Target, a carrier domain-containing protein from Candidatus Woesebacteria: MLQKKPELNQKILSMLANQLGIESDDITTDDSFAQDLHMSSIDLADFAHTLEDTGFAITPEDISKFATVGELTEFLTMDDGV

Starting antibody Fv: VH: EVQLLESGGGLVQPGGSLRLSCAASGFTISTSYMSWVRQAPGKGLEWVSTIIVKLDSTYDAESVKGRFTISRDNSKNTLYLQMNSLRAEDTAVYYCAKMAYYAGGSSPPEPFLPWGQGTLVTVSS VL: QSALTQPRSVSGSPGQSVTISCTGTRSDVGGFKFVSWYQQHPGKAPKVIIYDVSKRPSGVPDRFSGSKSGNTASLTISGLQAEDEADYYCSAYSSVTLLFGGGTKVTVL

In silico complex, binder last:
Amino acid sequence: MLQKKPELNQKILSMLANQLGIESDDITTDDSFAQDLHMSSIDLADFAHTLEDTGFAITPEDISKFATVGELTEFLTMDDGV
Amino acid sequence: EVQLLESGGGLVQPGGSLRLSCAASGFTISTSYMSWVRQAPGKGLEWVSTIIVKLDSTYDAESVKGRFTISRDNSKNTLYLQMNSLRAEDTAVYYCAKMAYYAGGSSPPEPFLPWGQGTLVTVSS
Amino acid sequence: QSALTQPRSVSGSPGQSVTISCTGTRSDVGGFKFVSWYQQHPGKAPKVIIYDVSKRPSGVPDRFSGSKSGNTASLTISGLQAEDEADYYCSAYSSVTLLFGGGTKVTVL
């Protein structure tokens, strides 16, 4: 089943909120993983594994290239060129 | 229509180098995950390398790591494979492929895992 | 080691059904998603016949069907015909890599 971009964004935010023990409404796209959400590189790698398990094509190495929630969600929800 | 056209194969001596090209049409490689896959004569399919074009991130099979480099030119919508230090076991038909990735989805909208017709690389002394 | 295990060969008579299994040999759940099946006749490029476990591209006969249970995917060819004699490969994504099975030769008796 295809999911639309807004639904995928909310799915990603819900997964992140669940890992952090907060509500998804408490996360904004400008939030920094390190400074605003206080995530270590290990926390980000763990989130990458959760995303992989759900079907997103992202690795622990590549997730570290994103500084903010919005950067990650835009990448994960981009069109694949077709 | 999505199409991929591989070129650049040929006969080369062990230790030599060769650059393969894959011209893409019908889609934009700049937001795609692109791969090279090869098939040695009489053998099965083997993944070689993947590039996440948007991130310029590359992943290589252990058998080619350090010898092969995947790259692209977005302005020409073309994927490349630079092959150095070629060995006899690198002899194969090389295919480029667009990987069907989708964010968190259960299914892609179309079965577009296009493979070209391939280009033959023969490494022989 | 091969990431996906397929039988080396299967055979059937015209009109019968054959099933090819494809089993993940690793415990990585992410390495057995979005299973596809490719048909390859001698001298030809591989052709996708099943994608996303069970979906057929346009032009592929409905006698080809796919399914998955746990770490095992299956391709079933019902109403076997002579032209189905070919090599069949399963593949799956492992994040950014394509995992392939070793291939199964289907022989039509």
């Amino acid at each position: 089943m295809l999911q639309k971009k807004p639904e995928l964004n909310q799915k990603i935010l819900s997964m992140l909120a669940n890992q952090l023990g907060i509500e998804s409404d408490d996360i904004t796209t400008d939030d920094s993983f390190a400074q605003d959400l206080h995530m270590s590189s290990i926390d980000l790698a763990d989130f990458a594994h959760t995303l992989e398990d759900t079907g997103f094509a992202i690795t622990p190495e590549d997730i570290s290239k994103f500084a903010t929630v919005g950067e990650l969600t835009e990448f994960l929800t981009m069109d694949d060129g077709v | 229509e999505v199409q991929l056209l591989e070129s650049g194969g040929g006969l080369v001596q062990p230790g030599g180098s060769l650059r393969l090209s894959c011209a893409a049409s019908g889609f934009t490689i700049s937001t795609s995950y692109m791969s090279w896959v090869r098939q040695a004569p009489g053998k099965g399919l083997e993944w070689v390398s993947t590039i996440i074009v948007k991130l310029d991130s590359t992943y290589d099979a252990e058998s080619v790591k350090g010898r092969f480099t995947i790259s692209r030119d977005n302005s020409k919508n073309t994927l490349y494979l630079q092959m150095n230090s070629l060995r006899a076991e690198d002899t194969a038909v090389y295919y480029c492929a667009k990987m069907a990735y989708y964010a968190g989805g259960s299914s892609p909208p179309e079965p577009f895992l296009p493979w070209g017709q391939g280009t033959l690389v023969t490494v022989s002394s | 080691q091969s990431a996906l295990t397929q039988p080396r060969s299967v055979s059937g008579s015209p009109g019968q059904s054959v099933t090819i299994s494809c089993t993940g040999t690793r415990s990585d759940v992410g390495g057995f998603k979005f299973v596809s099946w490719y048909q390859q006749h001698p001298g030809k490029a591989p052709k996708v016949i099943i994608y996303d476990v069970s979906k057929r591209p346009s032009g592929v006969p409905d006698r080809f069907s796919g399914s998955k249970s746990g770490n095992t995917a299956s391709l079933t060819i019902s109403g076997l015909q002579a032209e189905d004699e070919a090599d069949y490969y399963c593949s799956a994504y492992s994040s950014v890599t394509l995992l392939f099975g070793g291939g199964t030769k289907v022989t039509v008796l």

The antibody's heavy chain (HC) and light chain (LC) are each numbered sequentially. It sits on a patch of target helices and loops that combines nonpolar A57, F66, F75 and M78 with acidic E52, D53, D62 and D80. All structures and binding effects here are computed, not measured. Each step is compared with the baseline, the best design so far.

## Step 1: HC 33 and 59

What happens with HC Y33G/Y59Q? The pair is predicted to impair binding severely. In the baseline, Y33 in CDR-H1 hydrogen-bonds to the target's A57 backbone and rests against A57 and F75. Y59 in CDR-H2 hydrogen-bonds to target T59 and D62. The variant has no reliable pose, plausibly because neither glycine nor glutamine replaces an aromatic ring's broad surface.

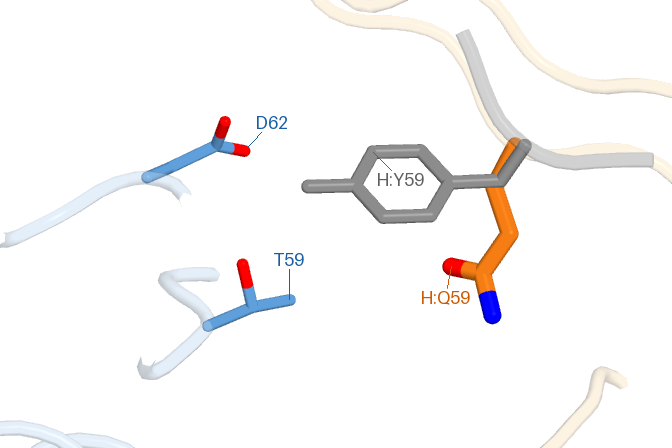
HC Y59Q overlaid on the baseline pose near target T59 and D62, with the old side chain gray, the new one orange and target residues blue. Throughout, dashed lines are the polar contacts of just the one model drawn; some don't hold up in repeat predictions, and the text doesn't count them.

## Step 2: HC 33 and 57

How does HC Y33G/S57I fare? It scores far below the baseline. Y59 is intact this time, but the Y33 ring is again missing, and isoleucine cannot make the hydrogen bonds that S57 in CDR-H2 offers to target D62 and K65. The placement becomes uncertain, and either loss could be responsible.

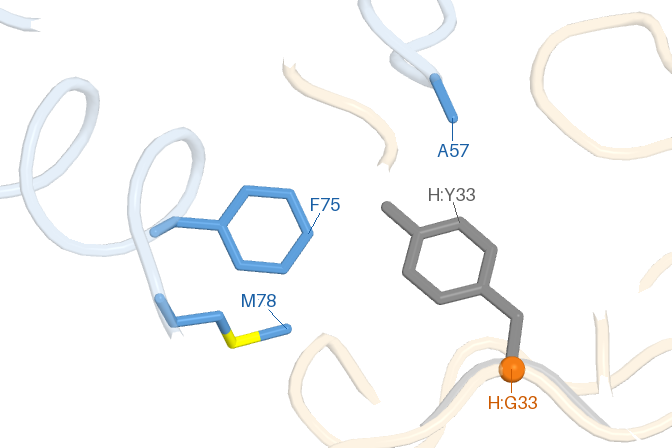
HC Y33G overlaid on the baseline pose near target A57, F75 and M78.

## Step 3: HC 57 and LC 95

What if two serines become tyrosines, in HC S57Y with LC S95Y? Predicted binding is much weaker. LC S95 in CDR-L3 normally hydrogen-bonds to target E52 and the I58 backbone. Tyrosine keeps a hydroxyl but holds it much farther out, which may put both serines' partners beyond reach. No dependable pose emerges to confirm this.

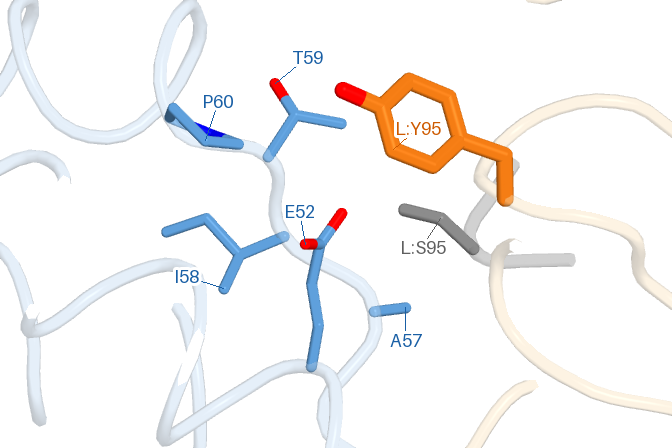
LC S95Y beside target E52, I58 and T59.

## Step 4: HC 52 and LC 55

What comes of HC I52L with LC K55E? The variant falls well below the baseline. I52 in CDR-H2 lies against target F75, while K55 in CDR-L2 has no stable target contact. Leucine's different branching might spoil the fit, or the added negative charge might disfavor an acidic target. With the pose unresolved, the contacts cannot settle this.

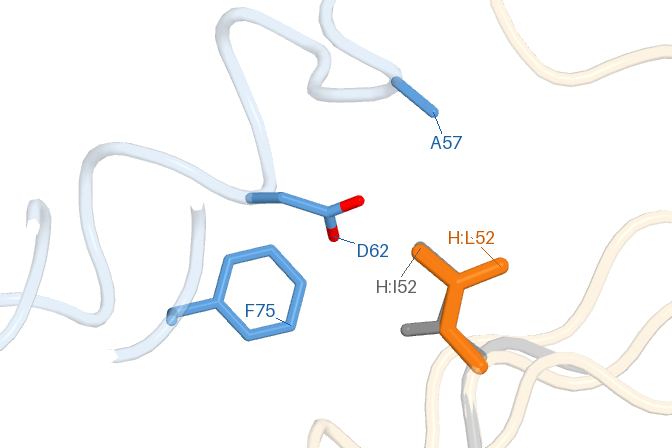
HC I52L beside target A57, D62 and F75.

## Step 5: HC 57 and LC 95, nonpolar

How does HC S57F with LC S95M compare? A large loss of binding is predicted. Both replacements lack the hydroxyl that the serines present to target D62, K65 and E52, and the complex cannot be modelled with confidence. Greasy side chains seem a poor match for these charged partners, though the two positions are not tested separately.

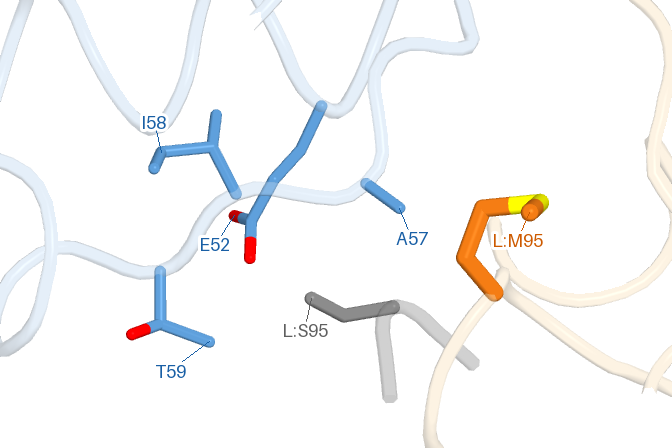
LC S95M overlaid on the baseline pose near target E52, I58 and T59.

## Step 6: HC 101 and 110

What does HC Y101R/E110N do in CDR-H3? It is predicted to improve binding and becomes the baseline. Y101 only grazes target A57 and D80. R101 hydrogen-bonds to the target backbone at F75 and M78, lies along M78 and D80, and uses its own backbone to bond with D80. HC T31 also gains contact with M78.

Arginine's reach and multiple hydrogen-bond donors suit exposed backbone carbonyls, making it the likely contributor. Position 110 has no lasting contact before or after, but removing its negative charge may help too.

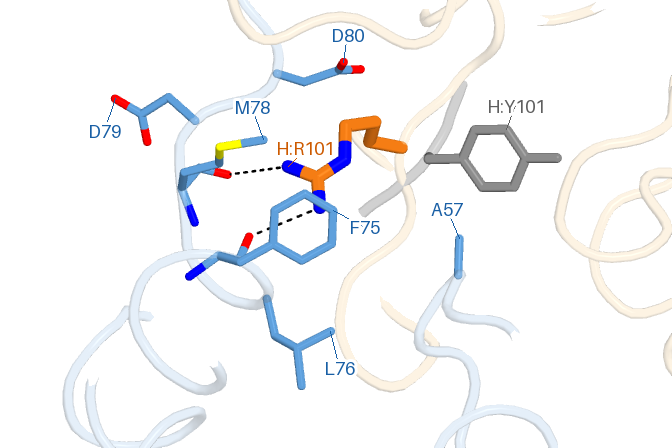
HC Y101R beside target F75, M78 and D80.

## Step 7: HC 102 and LC 96

Where does HC Y102F with LC V96I land? It scores below the baseline. Either ring at HC 102 merely brushes target G55, F56 and A57. In CDR-L3, V96 sits against target T59, whereas I96 hardly reaches it, and neighboring LC S95 loses its hydrogen bond to target E52. The extra methyl group may nudge that loop out of place, although the missing tyrosine hydroxyl could also matter.

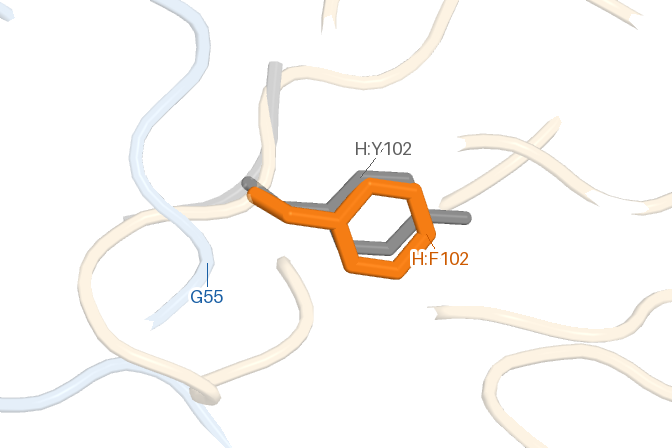
HC Y102F beside target G55.

## Step 8: HC 101 and LC 33

What follows from HC R101Y with LC K33S? The pair is predicted to impair binding sharply, and no trustworthy pose remains. Restoring tyrosine removes the arginine that bonds to the target's F75 and M78 backbone. K33 in CDR-L1 has no steady contact in this baseline. Still, the starting design held its pose with Y101, so losing the lysine, and another positive charge with it, may contribute.

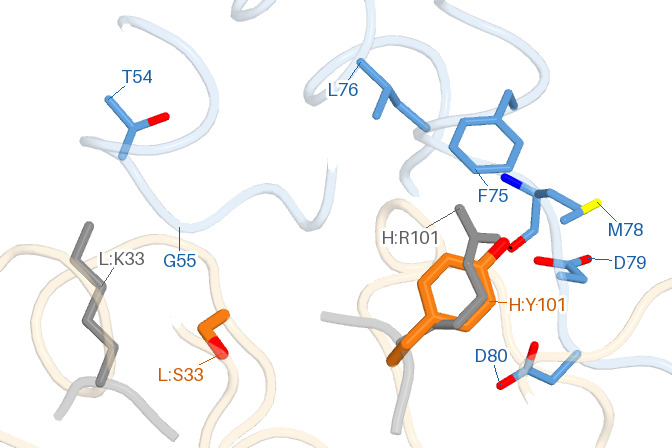
HC R101Y and LC K33S with target T54, G55, F75, M78 and D80.

## Step 9: HC 32 and LC 95

What is the effect of HC S32L with LC S95R? Predicted binding declines. L32 in CDR-H1 presses on target D80, which serine scarcely touched. R95 replaces a hydrogen bond to target E52 with a salt bridge and packing, and HC L113 gains contact with target V82. These added contacts do not explain the decline. One possibility is the cost of shielding charged D80 from water with a leucine.

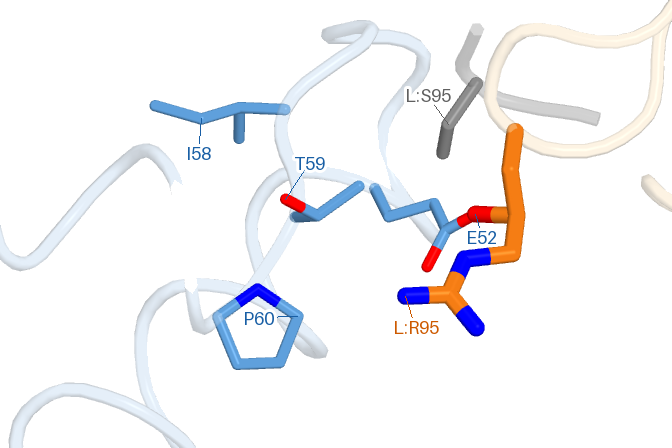
LC S95R beside target E52, I58 and T59.

## Step 10: HC 57 and LC 34

What do two aspartates bring, in HC S57D with LC F34D? They are predicted to impair binding. D57 forms a salt bridge with target K65 but also sits close to the like-charged D62, whereas neutral serine hydrogen-bonds to both. In CDR-L1, F34 covers target G55, a contact that D34 loses. Repulsion and lost packing probably outweigh the salt bridge.

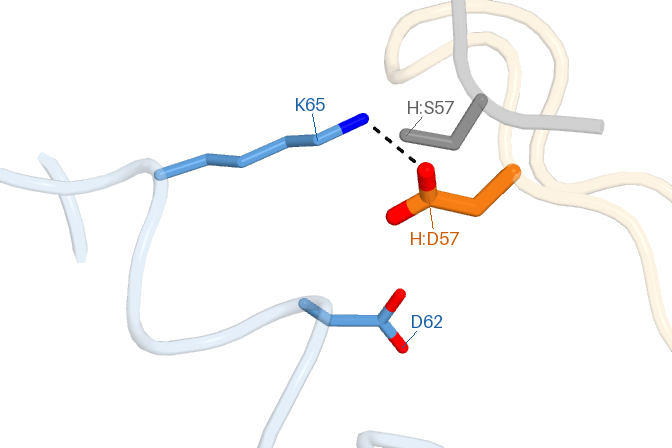
HC S57D beside target D62 and K65.

## Step 11: HC 54 and 109

How does HC K54L/P109D perform? It scores far above the baseline and replaces it. L54 in CDR-H2 packs against target F75 and M78 as lysine did, but brings no charge to these nonpolar partners. Neither proline nor aspartate at 109 holds a target contact here, though the swap may reshape CDR-H3.

The pose shifts. HC R101 gains a salt bridge with target D80 and a backbone-to-backbone hydrogen bond with A57. HC Y102 now rests on target L8, while HC F27 leaves V82. The gain belongs to the pair, since neither mutation is tried alone.

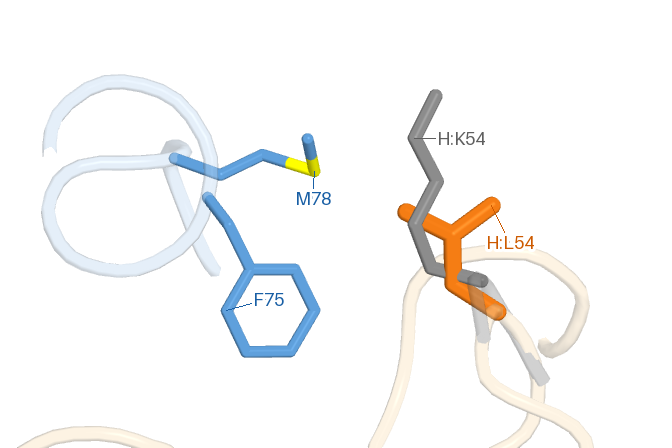
HC K54L beside target F75 and M78.

## Step 12: HC 57 and 101

What does HC S57E/R101N yield? Modelled binding drops steeply, and the pose is no longer dependable. Asparagine is uncharged, so it cannot keep the salt bridge to target D80, and it is probably too short for arginine's bonds to the F75 and M78 backbone. Glutamate at 57 may repel target D62, as aspartate appears to.

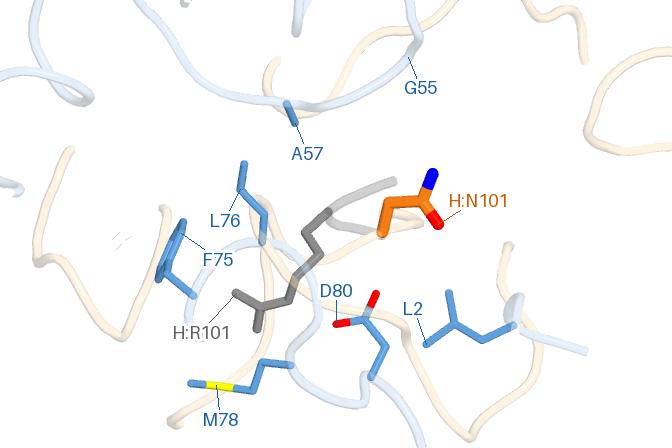
HC R101N overlaid on the baseline pose near target A57, F75, M78 and D80.

## Step 13: HC 57 and LC 30

What about HC S57N with LC G30L? It scores about level with the baseline, which is retained. N57 preserves the hydrogen bonds to target D62 and K65, suggesting that a small, neutral, polar side chain is enough. In CDR-L1, G30 skims target D53 and L30 makes no consistent contact. LC Y93 and V96 pick up target A57 and I58, respectively, while LC S95 loses its bond to the I58 backbone.

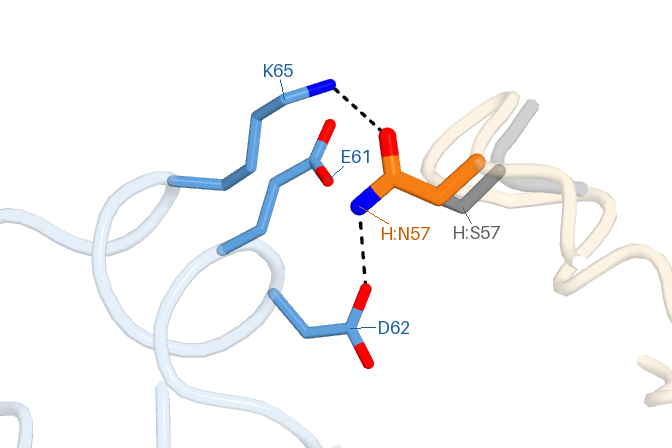
HC S57N beside target E61, D62 and K65.

## Step 14: HC 26 and 33

How does CDR-H1 respond to HC G26V/Y33N? Binding is predicted to suffer badly, with no credible pose. G26 has only a glancing contact with target V82, though valine could strain the loop. Asparagine at 33 can hydrogen-bond but lacks the ring that covers target A57 and F75. Every variant without Y33 scores far lower, which points to that ring, although each carries another mutation.

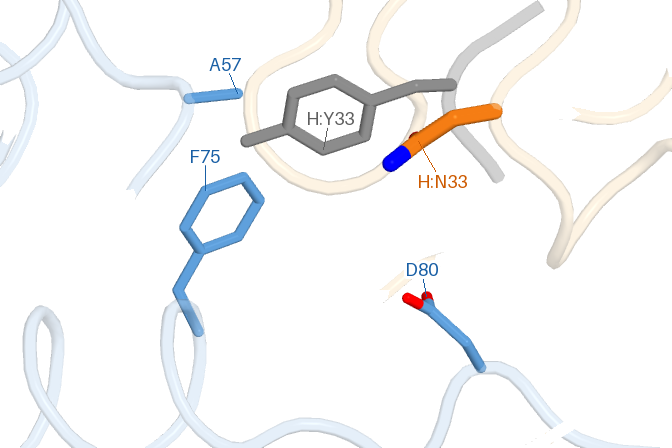
HC Y33N overlaid on the baseline pose near target A57, F75 and D80.

## Step 15: HC 106 and LC 33

What results from HC S106P with LC K33N? It scores far below the baseline. Proline loses serine's faint contact with target L2. LC K33 hydrogen-bonds to the target's D53 backbone in this baseline, and the shorter asparagine does not. HC A103 also loses target G55, and LC F34 loses T54 and G55. A stiffer CDR-H3, the missing lysine or both may loosen this edge of the interface.

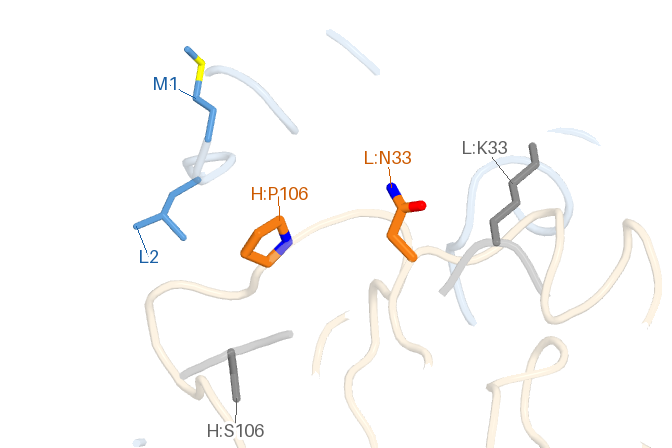
HC S106P and LC K33N, with the baseline antibody overlaid on the new pose, and target M1 and L2.

## What this target wants

The best design comes from step 11 and carries HC K54L/Y101R/P109D/E110N with an unchanged LC. It scores far above the start, and its interface is predicted with confidence.

Final sequence: VH: EVQLLESGGGLVQPGGSLRLSCAASGFTISTSYMSWVRQAPGKGLEWVSTIIVLLDSTYDAESVKGRFTISRDNSKNTLYLQMNSLRAEDTAVYYCAKMARYAGGSSPDNPFLPWGQGTLVTVSS VL: QSALTQPRSVSGSPGQSVTISCTGTRSDVGGFKFVSWYQQHPGKAPKVIIYDVSKRPSGVPDRFSGSKSGNTASLTISGLQAEDEADYYCSAYSSVTLLFGGGTKVTVL

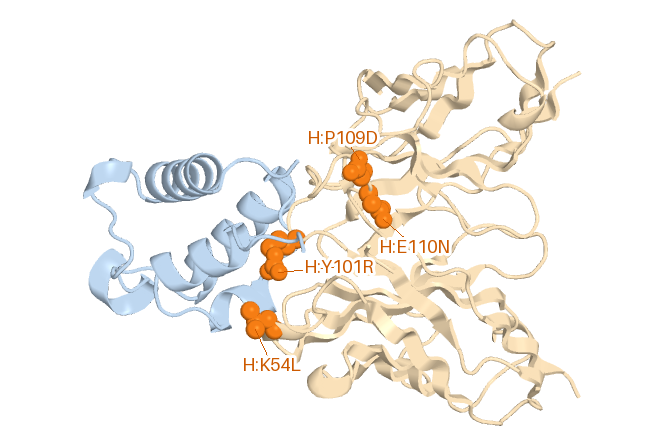
The final complex, with the target pale blue, the antibody pale orange and side chains that differ from the start as orange spheres.

The predictions favor nonpolar cover for target F75 and its neighbors, supplied by HC Y33, I52, L54 and L55. They favor arginine at HC 101, long and positive enough to reach both the F75 and M78 backbone and the D80 side chain. Target D62 and K65 suit a small, neutral hydrogen-bonding residue at HC 57, serine or asparagine, with HC Y59 bridging target T59 and D62.

Around target residues 52 to 59, the favored design keeps LC K33 for the D53 backbone, LC F34 and HC Y102 and A103 against G55, a small polar LC S95 for E52, and LC V96 against T59. HC D109 and N110 come with the gains but have no steady target contact.

Because mutations always come in pairs, these preferences are inferences. The predictions argue against removing the HC Y33 ring, replacing HC R101 or LC K33, putting bulky, nonpolar or acidic residues at HC 57, and enlarging LC S95. They also show that an added salt bridge does not guarantee a better design.